# Side-chain replacements in a nanobody against a Bacillota multidrug transporter

Target, a multidrug transporter from Bacillota (possibly a single domain of it): MEDGRFTKQDWKLFKEKLSGWQEAYMDKLNREYMEILNGEGNPSDKFWHLEKRIKTDKRSPGVQLQLTRTDMVWNIIALINNEVISLEDLNGFSDTLKETVDRILA

Starting nanobody, numbered sequentially rather than by an antibody scheme: QVQLQESGGGLVQAGGSLRLSCAASAAVSSMIIYGWYRQAPGKERAAAAAASKRGNTDAADSVKGRFTISRDNAKNTVYLQMNSLKPEDTAVYYCAALYRRPPATIYWGQGTQVTVSS

Computed backbone of the complex, before any changes:
């Protein structure tokens, strides 16, 4: 929001945590990809299934995200909605930010 | 891919009103957050007004009481009603939305210019 309602410390903390959240999410994705390759089916079906998954998953905020301060809350909502993080991952953020996220997701 | 297309921008005198429209290619009833960002000359793009799926609204102090967000599910459109416009409201206004379905990225319109003359 234009009025600077969320603190500079929230923005600093978001930037510090994002890489760890994305690494954990991509670790989960990599395990899912291994299941595709290890499963039943033709090698070509597995190859194209994996290609389709990667093409889709690379668009997730858990894989790549444009960092702008003014989009922080919407990006947090996107991360929660994509199950990259949960509400408890917001521990340490300001009460104002946590309350805003809770209200939007309710 | 979701597309958002704004319309309704233009030149208006201070104290006047405008209504911006945002047509969406996916159901607006599926938006978790929808709203309007604006970018004034020399400033970063930032949210002016937003609403949640359940109707909770949020607005910058500079526009509170003057800007109202709504949506029409049948027309698949999001609206911004802007009243009591000031020269400081001069900006490019962008429709923005976040959908529930993965991949949930923020979708942006191309923007519409609003110019408020004194």
């Amino acid at each position: 929001m234009e009025d600077g309602r969320f603190t500079k410390q929230d923005w600093k903390l978001f930037k510090e945590k994002l890489s760890g959240w994305q690494e954990a999410y991509m670790d989960k994705l990599n395990r899912e990809y291994m299941e595709i390759l290890n499963g039943e089916g033709n090698p070509s079906d597995k190859f194209w299934h994996l290609e389709k998954r990667i093409k889709t998953d690379k668009r997730s905020p858990g894989v790549q995200l444009q960092l702008t301060r003014t989009d922080m809350v919407w990006n947090i909502i996107a991360l929660i909605n994509n199950e990259v993080i949960s509400l408890e991952d917001l521990n340490g953020f300001s009460d104002t930010l946590k309350e805003t996220v809770d209200r939007i997701l309710a | 891919q979701v597309q958002l297309q704004e319309s309704g921008g233009g030149l208006v005198q201070a104290g006047g009103s405008l209504r911006l429209s945002c047509a969406a290619s996916a159901a607006v009833s599926s938006m978790i957050i929808y709203g309007w960002y604006r970018q004034a000359p020399g400033k970063e793009r930032a949210a002016a007004a937003a609403a949640s799926k359940r109707g909770n609204t949020d607005a910058a102090d500079s526009v509170k009481g003057r800007f109202t967000i709504s949506r029409d599910n049948a027309k698949n459109t999001v609206y911004l009603q802007m009243n009591s416009l000031k020269p400081e409201d001069t900006a490019v206004y962008y429709c923005a939305a976040l959908y529930r379905r993965p991949p949930a990225t923020i979708y942006w319109g191309q923007g519409t210019q609003v110019t408020v003359s004194s």

All structures and outcomes here are model-based predictions, and none has been tested experimentally.

## CDR2 and CDR1

The first candidate was D58W, in CDR2, and its predicted affinity for the target worsened. The binder's Asp58 had packed against the target's Met1 and formed a salt bridge with Arg5. Tryptophan lay against Arg5 and Ile104 instead, with no charge to offer. The binder's Tyr37 gained a hydrogen bond, but its Arg38 lost a salt bridge to the target's Glu2 and its Ile32 left Asn81. The new contacts apparently did not repay the combined losses, and the starting design remained the incumbent.

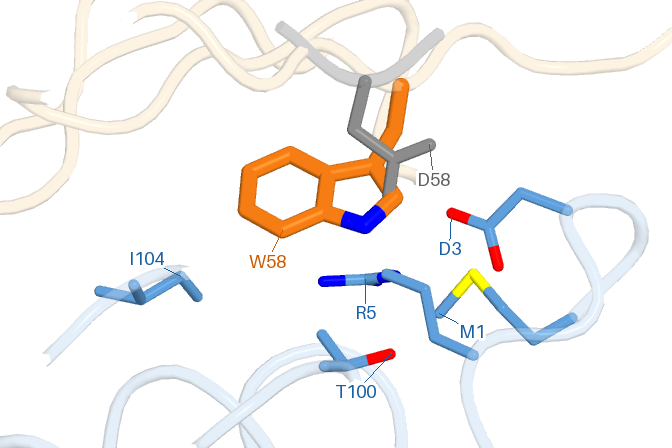
D58W is shown with the old side chain in gray, the new one in orange, and target residues including Met1, Arg5 and Ile104 in blue. Here and below, any dashes link polar atoms that lie close in one sampled model; the discussion ignores those that don't recur across predictions.

For the binder carrying I33L, in CDR1, the modelled association was favored over the incumbent. Isoleucine had rested on a hydrophobic patch formed by the target's Trp74, Ile77 and Ile104. Leucine kept Trp74 and Ile77, while the binder's Asp58 gained a salt bridge to the target's Arg103. Leucine branches farther from the backbone and may have sat more comfortably, though its own contacts did not explain the gain. I33L was carried forward.

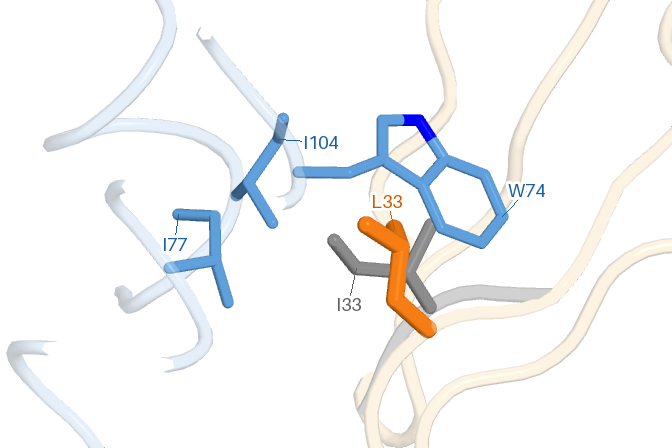
I33L is shown beside the target's Trp74, Ile77 and Ile104.

## CDR3 and the neighboring CDR2 surface

Against the incumbent, T105E in CDR3 likely tied on predicted binding. Threonine had made no lasting contact, whereas glutamate formed a salt bridge with the target's Arg59. The binder's Tyr99 also gained a backbone hydrogen bond to Asn81, while its Ile106 left Asp71. An exposed ion pair often yields little once the cost of shedding water is paid, which may have applied here. The replacement was not kept.

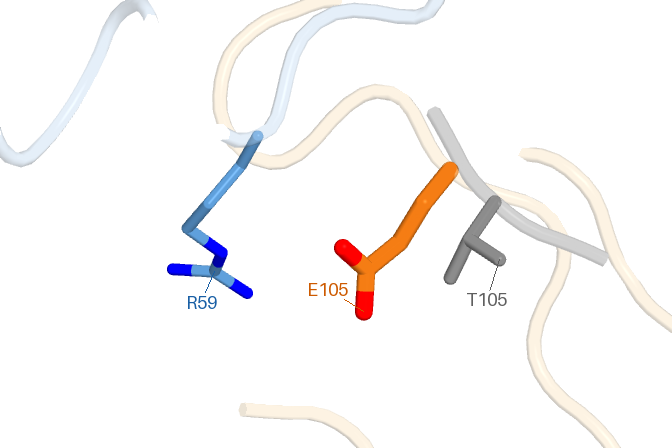
T105E is shown with the target's Arg59.

When A50G and N56M in CDR2 and A97Q in CDR3 were introduced together, predicted binding was greatly weakened. Glycine gave up the packing of the binder's Ala50 on the target's Trp74. Methionine lay against the target's Arg103 and Ile104 but could not reproduce asparagine's hydrogen bond to the Arg103 backbone. Position 97 only grazed Trp74 before and after. Either lost contact could have mattered, but no replacement could be blamed individually, and none was retained.

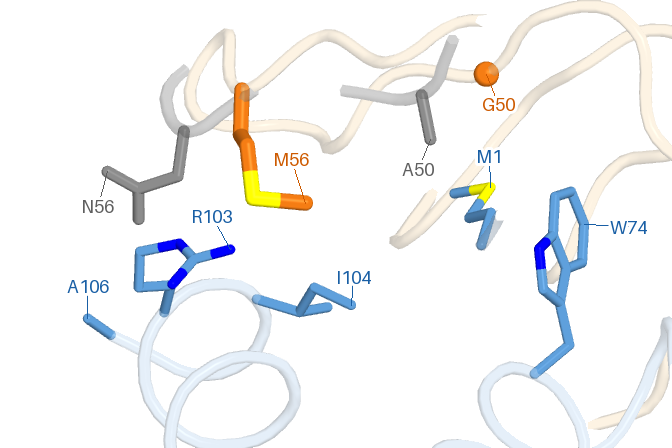
N56M and A50G are shown among target residues including Trp74, Arg103 and Ile104.

The A104S variant, in CDR3, was predicted to bind more strongly. Alanine had packed on the target's Pro61. Serine hydrogen-bonded to the target's Asn81, and its backbone bonded to Asn82. Elsewhere, the binder's Pro102 packed on Asn82 and its Leu33 reached the target's Ile104. A small hydroxyl plausibly suited these asparagines, whose amides both donate and accept hydrogen bonds. A104S joined I33L in the incumbent.

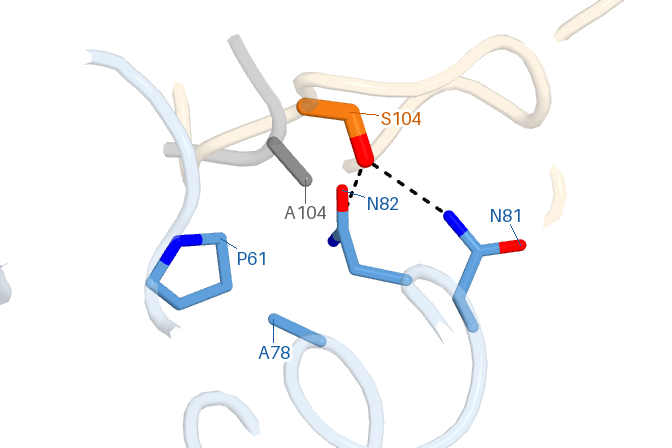
A104S is shown with the target's Pro61, Ala78, Asn81 and Asn82.

Modelled binding under L98N, also in CDR3, was severely impaired. The binder's Leu98 had covered Ile77 and Ala78 on the target helix that carries Trp74. With asparagine, the complex could not be placed reliably, so the new contacts were unknown. A polar amide was probably a poor substitute over this nonpolar surface, and leucine stayed.

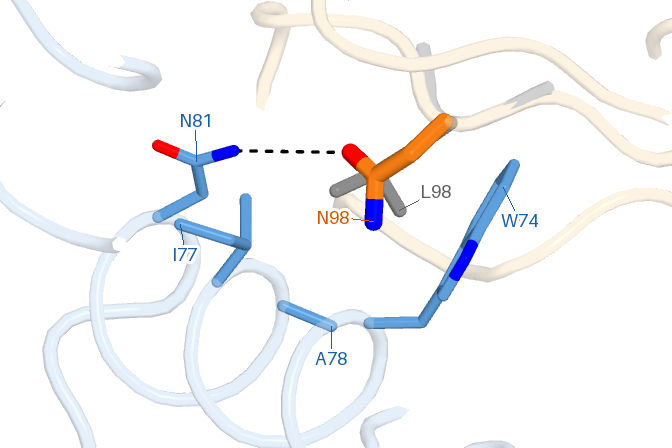
L98N is shown near the target's Trp74, Ile77, Ala78 and Asn81.

## The target's C-terminus and Trp74

The next candidate was R54N, in CDR2, and its predicted affinity improved. Arginine had packed on the target's terminal Ala106 and hydrogen-bonded to its backbone. Asparagine kept the hydrogen bond without the packing. In the framework, the binder's Arg38 and Ala47 gained polar contacts with the target's Glu2, and its Ala46 met Thr70. The shorter side chain may have made the bond at less cost in flexibility, although the framework shifts could also have contributed. R54N was carried forward.

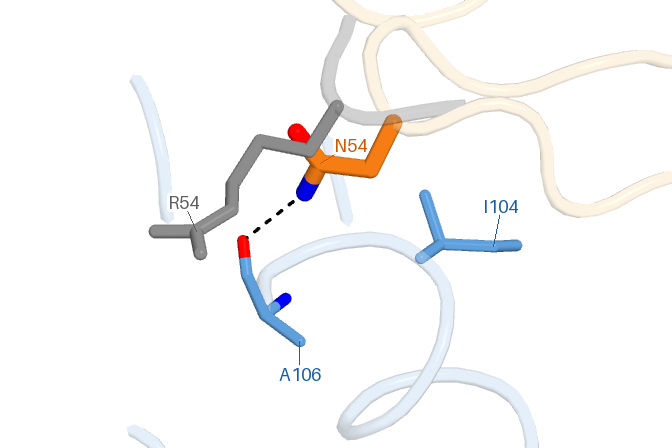
R54N is shown beside the target's Ile104 and Ala106.

For the binder carrying G35F, in CDR1, the computed association was strongly disfavored relative to the incumbent. Glycine had scarcely reached the target's Trp74, and phenylalanine packed directly on it. The binder's Ala47 also met Trp74, but its Ala96 lost that contact and its Trp108 left the target's Asp71. The added ring seemed to fill space that Trp74 needed, disturbing the surrounding fit. Glycine was retained.

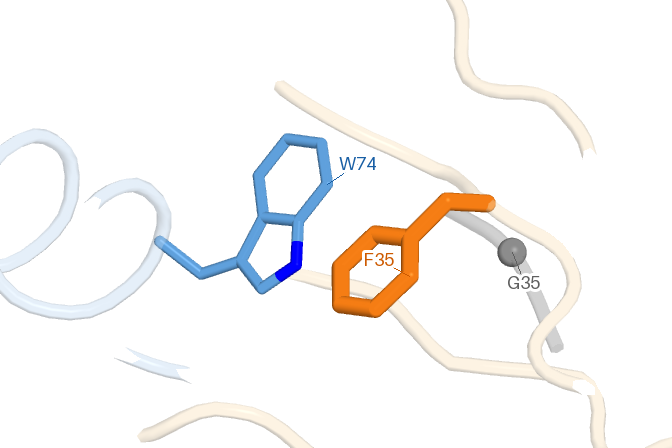
G35F is shown with the target's Trp74.

Against the incumbent, A50L in CDR2 likely lost on predicted binding by a wide margin. Leucine packed on the target's Trp74, as alanine had. The binder's Tyr37 and Leu98 gained contacts with Trp74, but its Arg38 lost the salt bridge to Glu2 and its Ala46 left Glu2 and Thr70. The extra bulk may have shifted the binder on the target. As with G35F, more contact with Trp74 did not mean a better predicted fit, and alanine stayed.

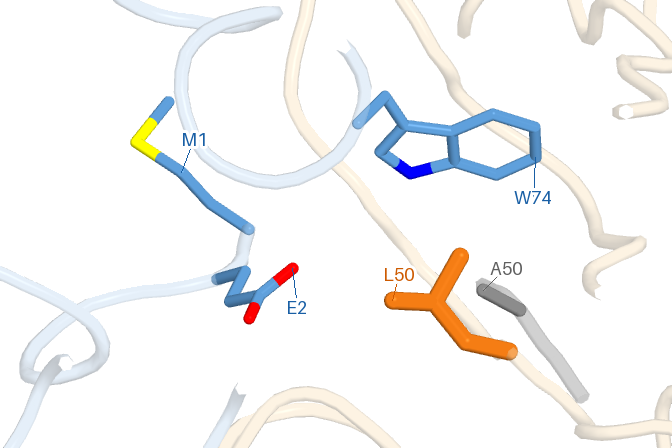
A50L is shown with the target's Met1, Glu2 and Trp74.

## Around the target's Asn81 and Ile104

When S104Q was introduced into the incumbent's CDR3, predicted binding was weakened. Serine's hydrogen bond to the target's Asn81 and its backbone bond to Asn82 disappeared, and glutamine only brushed Arg59, Pro61 and Asn82. The binder's Leu33 also slipped off the target's Ile104. Although polar, glutamine was probably too long to bond where serine did, and it was not kept.

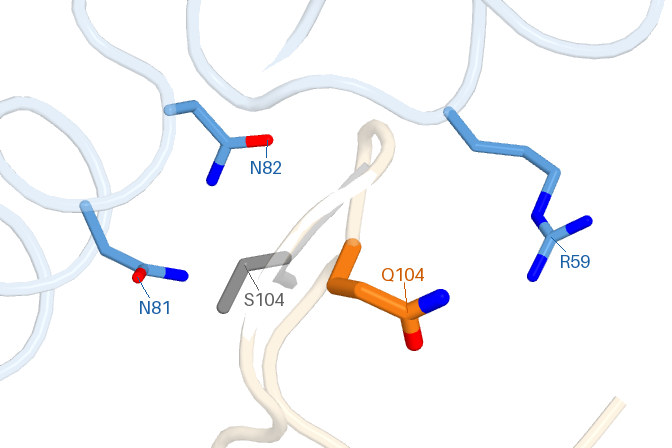
S104Q is shown with the target's Arg59, Asn81 and Asn82.

The variant combining I32T in CDR1 with S52D and D58Y in CDR2 was predicted to bind more strongly. Threonine loosened the packing that isoleucine had made on the target's Asn81. Aspartate lay against the target's Ile104, as serine had. Tyrosine gave up the contacts of Asp58 with Met1 and Arg5 and only skimmed Arg103 and Ile104.

The framework contacts also changed. The binder's Tyr37 gained hydrogen bonds to the target's Trp74 and Thr70 backbone and packed on Thr70, while its Arg38 and Ala46 left Glu2 and its Arg45 lost a bond to Thr70. The replaced residues' own contacts did not explain the gain, and none could be credited alone. The Arg5 salt bridge was evidently dispensable in this setting, despite the D58W result. All three replacements entered the incumbent.

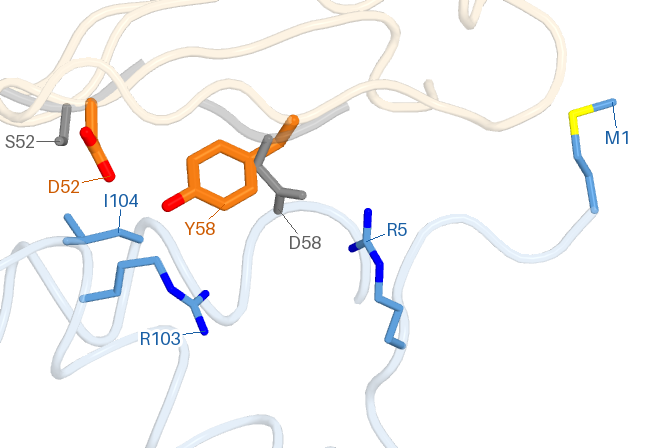
D58Y and S52D are shown with the target's Met1, Arg5, Arg103 and Ile104.

Modelled binding under D52I, in CDR2, was greatly impaired. Isoleucine kept aspartate's packing on the target's Ile104 and added Arg103. However, the binder's Lys53 lost its hydrogen bond to the backbone of the target's Ala106, and its Asn54 lost those to the Arg103 and Ala106 backbone. A small polar residue, such as serine or aspartate, may have let the loop adopt a shape that a branched hydrophobe disturbed. Asp52 stayed.

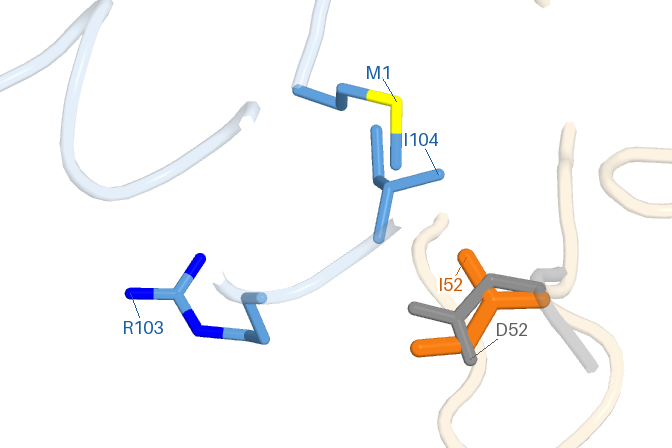
D52I is shown with the target's Met1, Arg103 and Ile104.

## CDR1 and CDR3 against the target helices

The next candidate was L33Y, in CDR1, and its predicted affinity worsened sharply. Tyrosine kept leucine's contacts with the target's Trp74 and Ile104 but lost Ile77. The binder's Asn54 also lost its bond to the target's Arg103 backbone, and its Trp108 left Asp71. Isoleucine and leucine had each reached Ile77, suggesting that the patch suited a compact aliphatic side chain better than a long, flat ring. Leucine was retained.

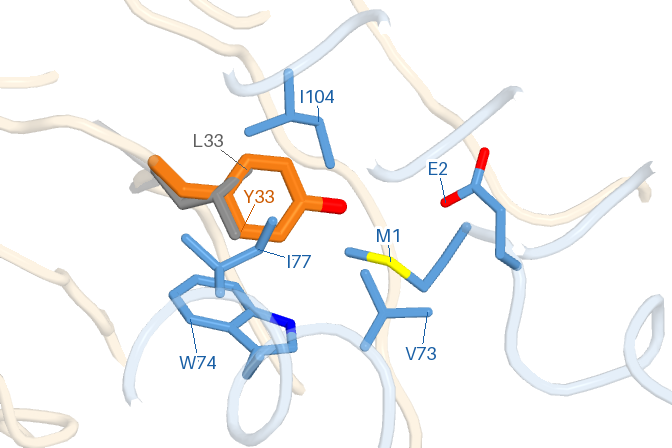
L33Y is shown among target residues including Trp74, Ile77 and Ile104.

For the binder carrying P103R, in CDR3, the computed association was heavily disfavored. Proline had packed on the target's Thr56, Arg59 and Ser60. Arginine kept Thr56, formed a salt bridge with Asp57 and made a backbone hydrogen bond to Asn82, but it also approached the like-charged Arg53. Next door, the binder's Ser104 lost its hydrogen bond and packing with Asn81. Charge repulsion and the loss of proline's rigidity may each have contributed, and proline stayed.

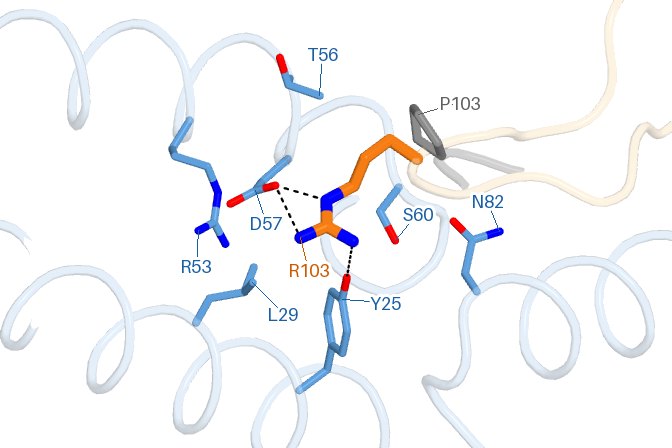
P103R is shown with target residues including Arg53, Thr56, Asp57, Ser60 and Asn82.

Against the incumbent, Y34M in CDR1 likely lost on predicted binding. Neither side chain did more than graze the target's Trp74. The binder's Thr32 gained contacts with Ile77 and Asn81, while its Arg100 left Asn81. These changes did not clearly explain the result, and tyrosine may have supported the nanobody's own structure. It was retained.

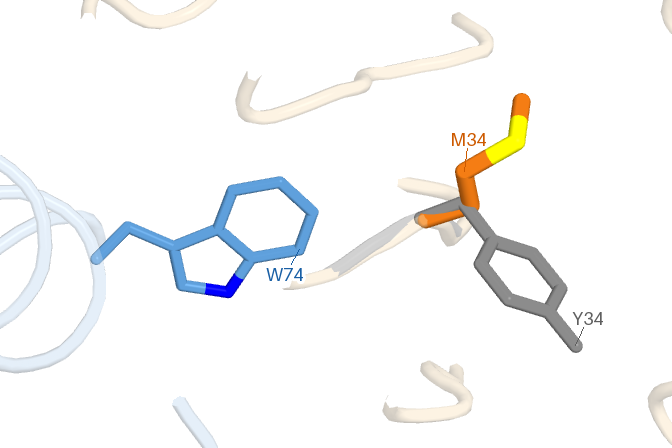
Y34M is shown near the target's Trp74.

The S104V variant, in CDR3, was predicted to bind much less strongly. Valine packed on the target's Ala78 and Asn81 and kept the backbone bond to Asn82, but had no hydroxyl to bond with Asn81. The binder's Arg100 left Asn81, and its Pro103 left Arg59 and Ser60. Since serine also outperformed alanine and glutamine, this position seemed to need both small size and hydrogen bonding. Valine was not kept.

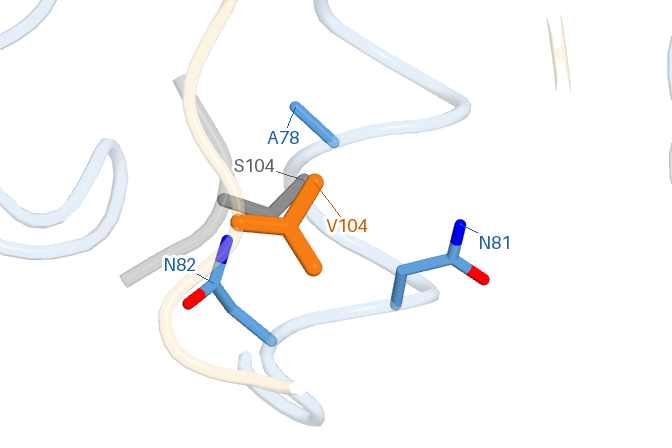
S104V is shown with the target's Ala78, Asn81 and Asn82.

## What the target asks of a binder

The best design carried I32T, I33L, S52D, R54N, D58Y and A104S. It was predicted to bind far better than the starting nanobody, with a confidently modelled interface.

Its sequence: QVQLQESGGGLVQAGGSLRLSCAASAAVSSMTLYGWYRQAPGKERAAAAAADKNGNTYAADSVKGRFTISRDNAKNTVYLQMNSLKPEDTAVYYCAALYRRPPSTIYWGQGTQVTVSS

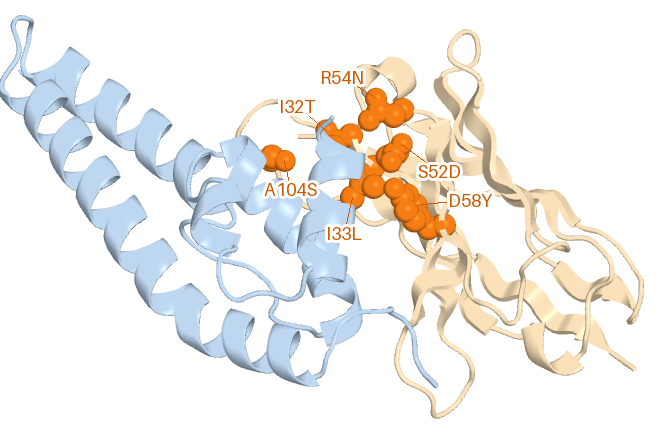
The final complex is shown with the target in pale blue, the binder in pale orange, and side chains that differ from the start as orange spheres.

The predictions favor a snug nonpolar cover over the target's Trp74, Ile77, Ala78 and Ile104. Leucines at binder positions 33 and 98 provided it, supported at Trp74 by Ala96, Ile106 and the hydrogen-bonding Tyr37. Binder positions 35 and 50 are best left as glycine and alanine.

Around that core, the predictions favor short polar side chains. These were serine at binder position 104 for the target's Asn81 and Asn82, asparagine at 54 for the target's C-terminal backbone, and a small polar residue at 52 beside it. Proline is preferred at binder position 103, against the target's Thr56, Arg59 and Ser60.

The predictions argue against added bulk around Trp74, a polar residue at binder position 98, and branched hydrophobes at 52 or 104. They also give little reason to add peripheral salt bridges for their own sake, since those made from binder positions 103 and 105 brought no net gain.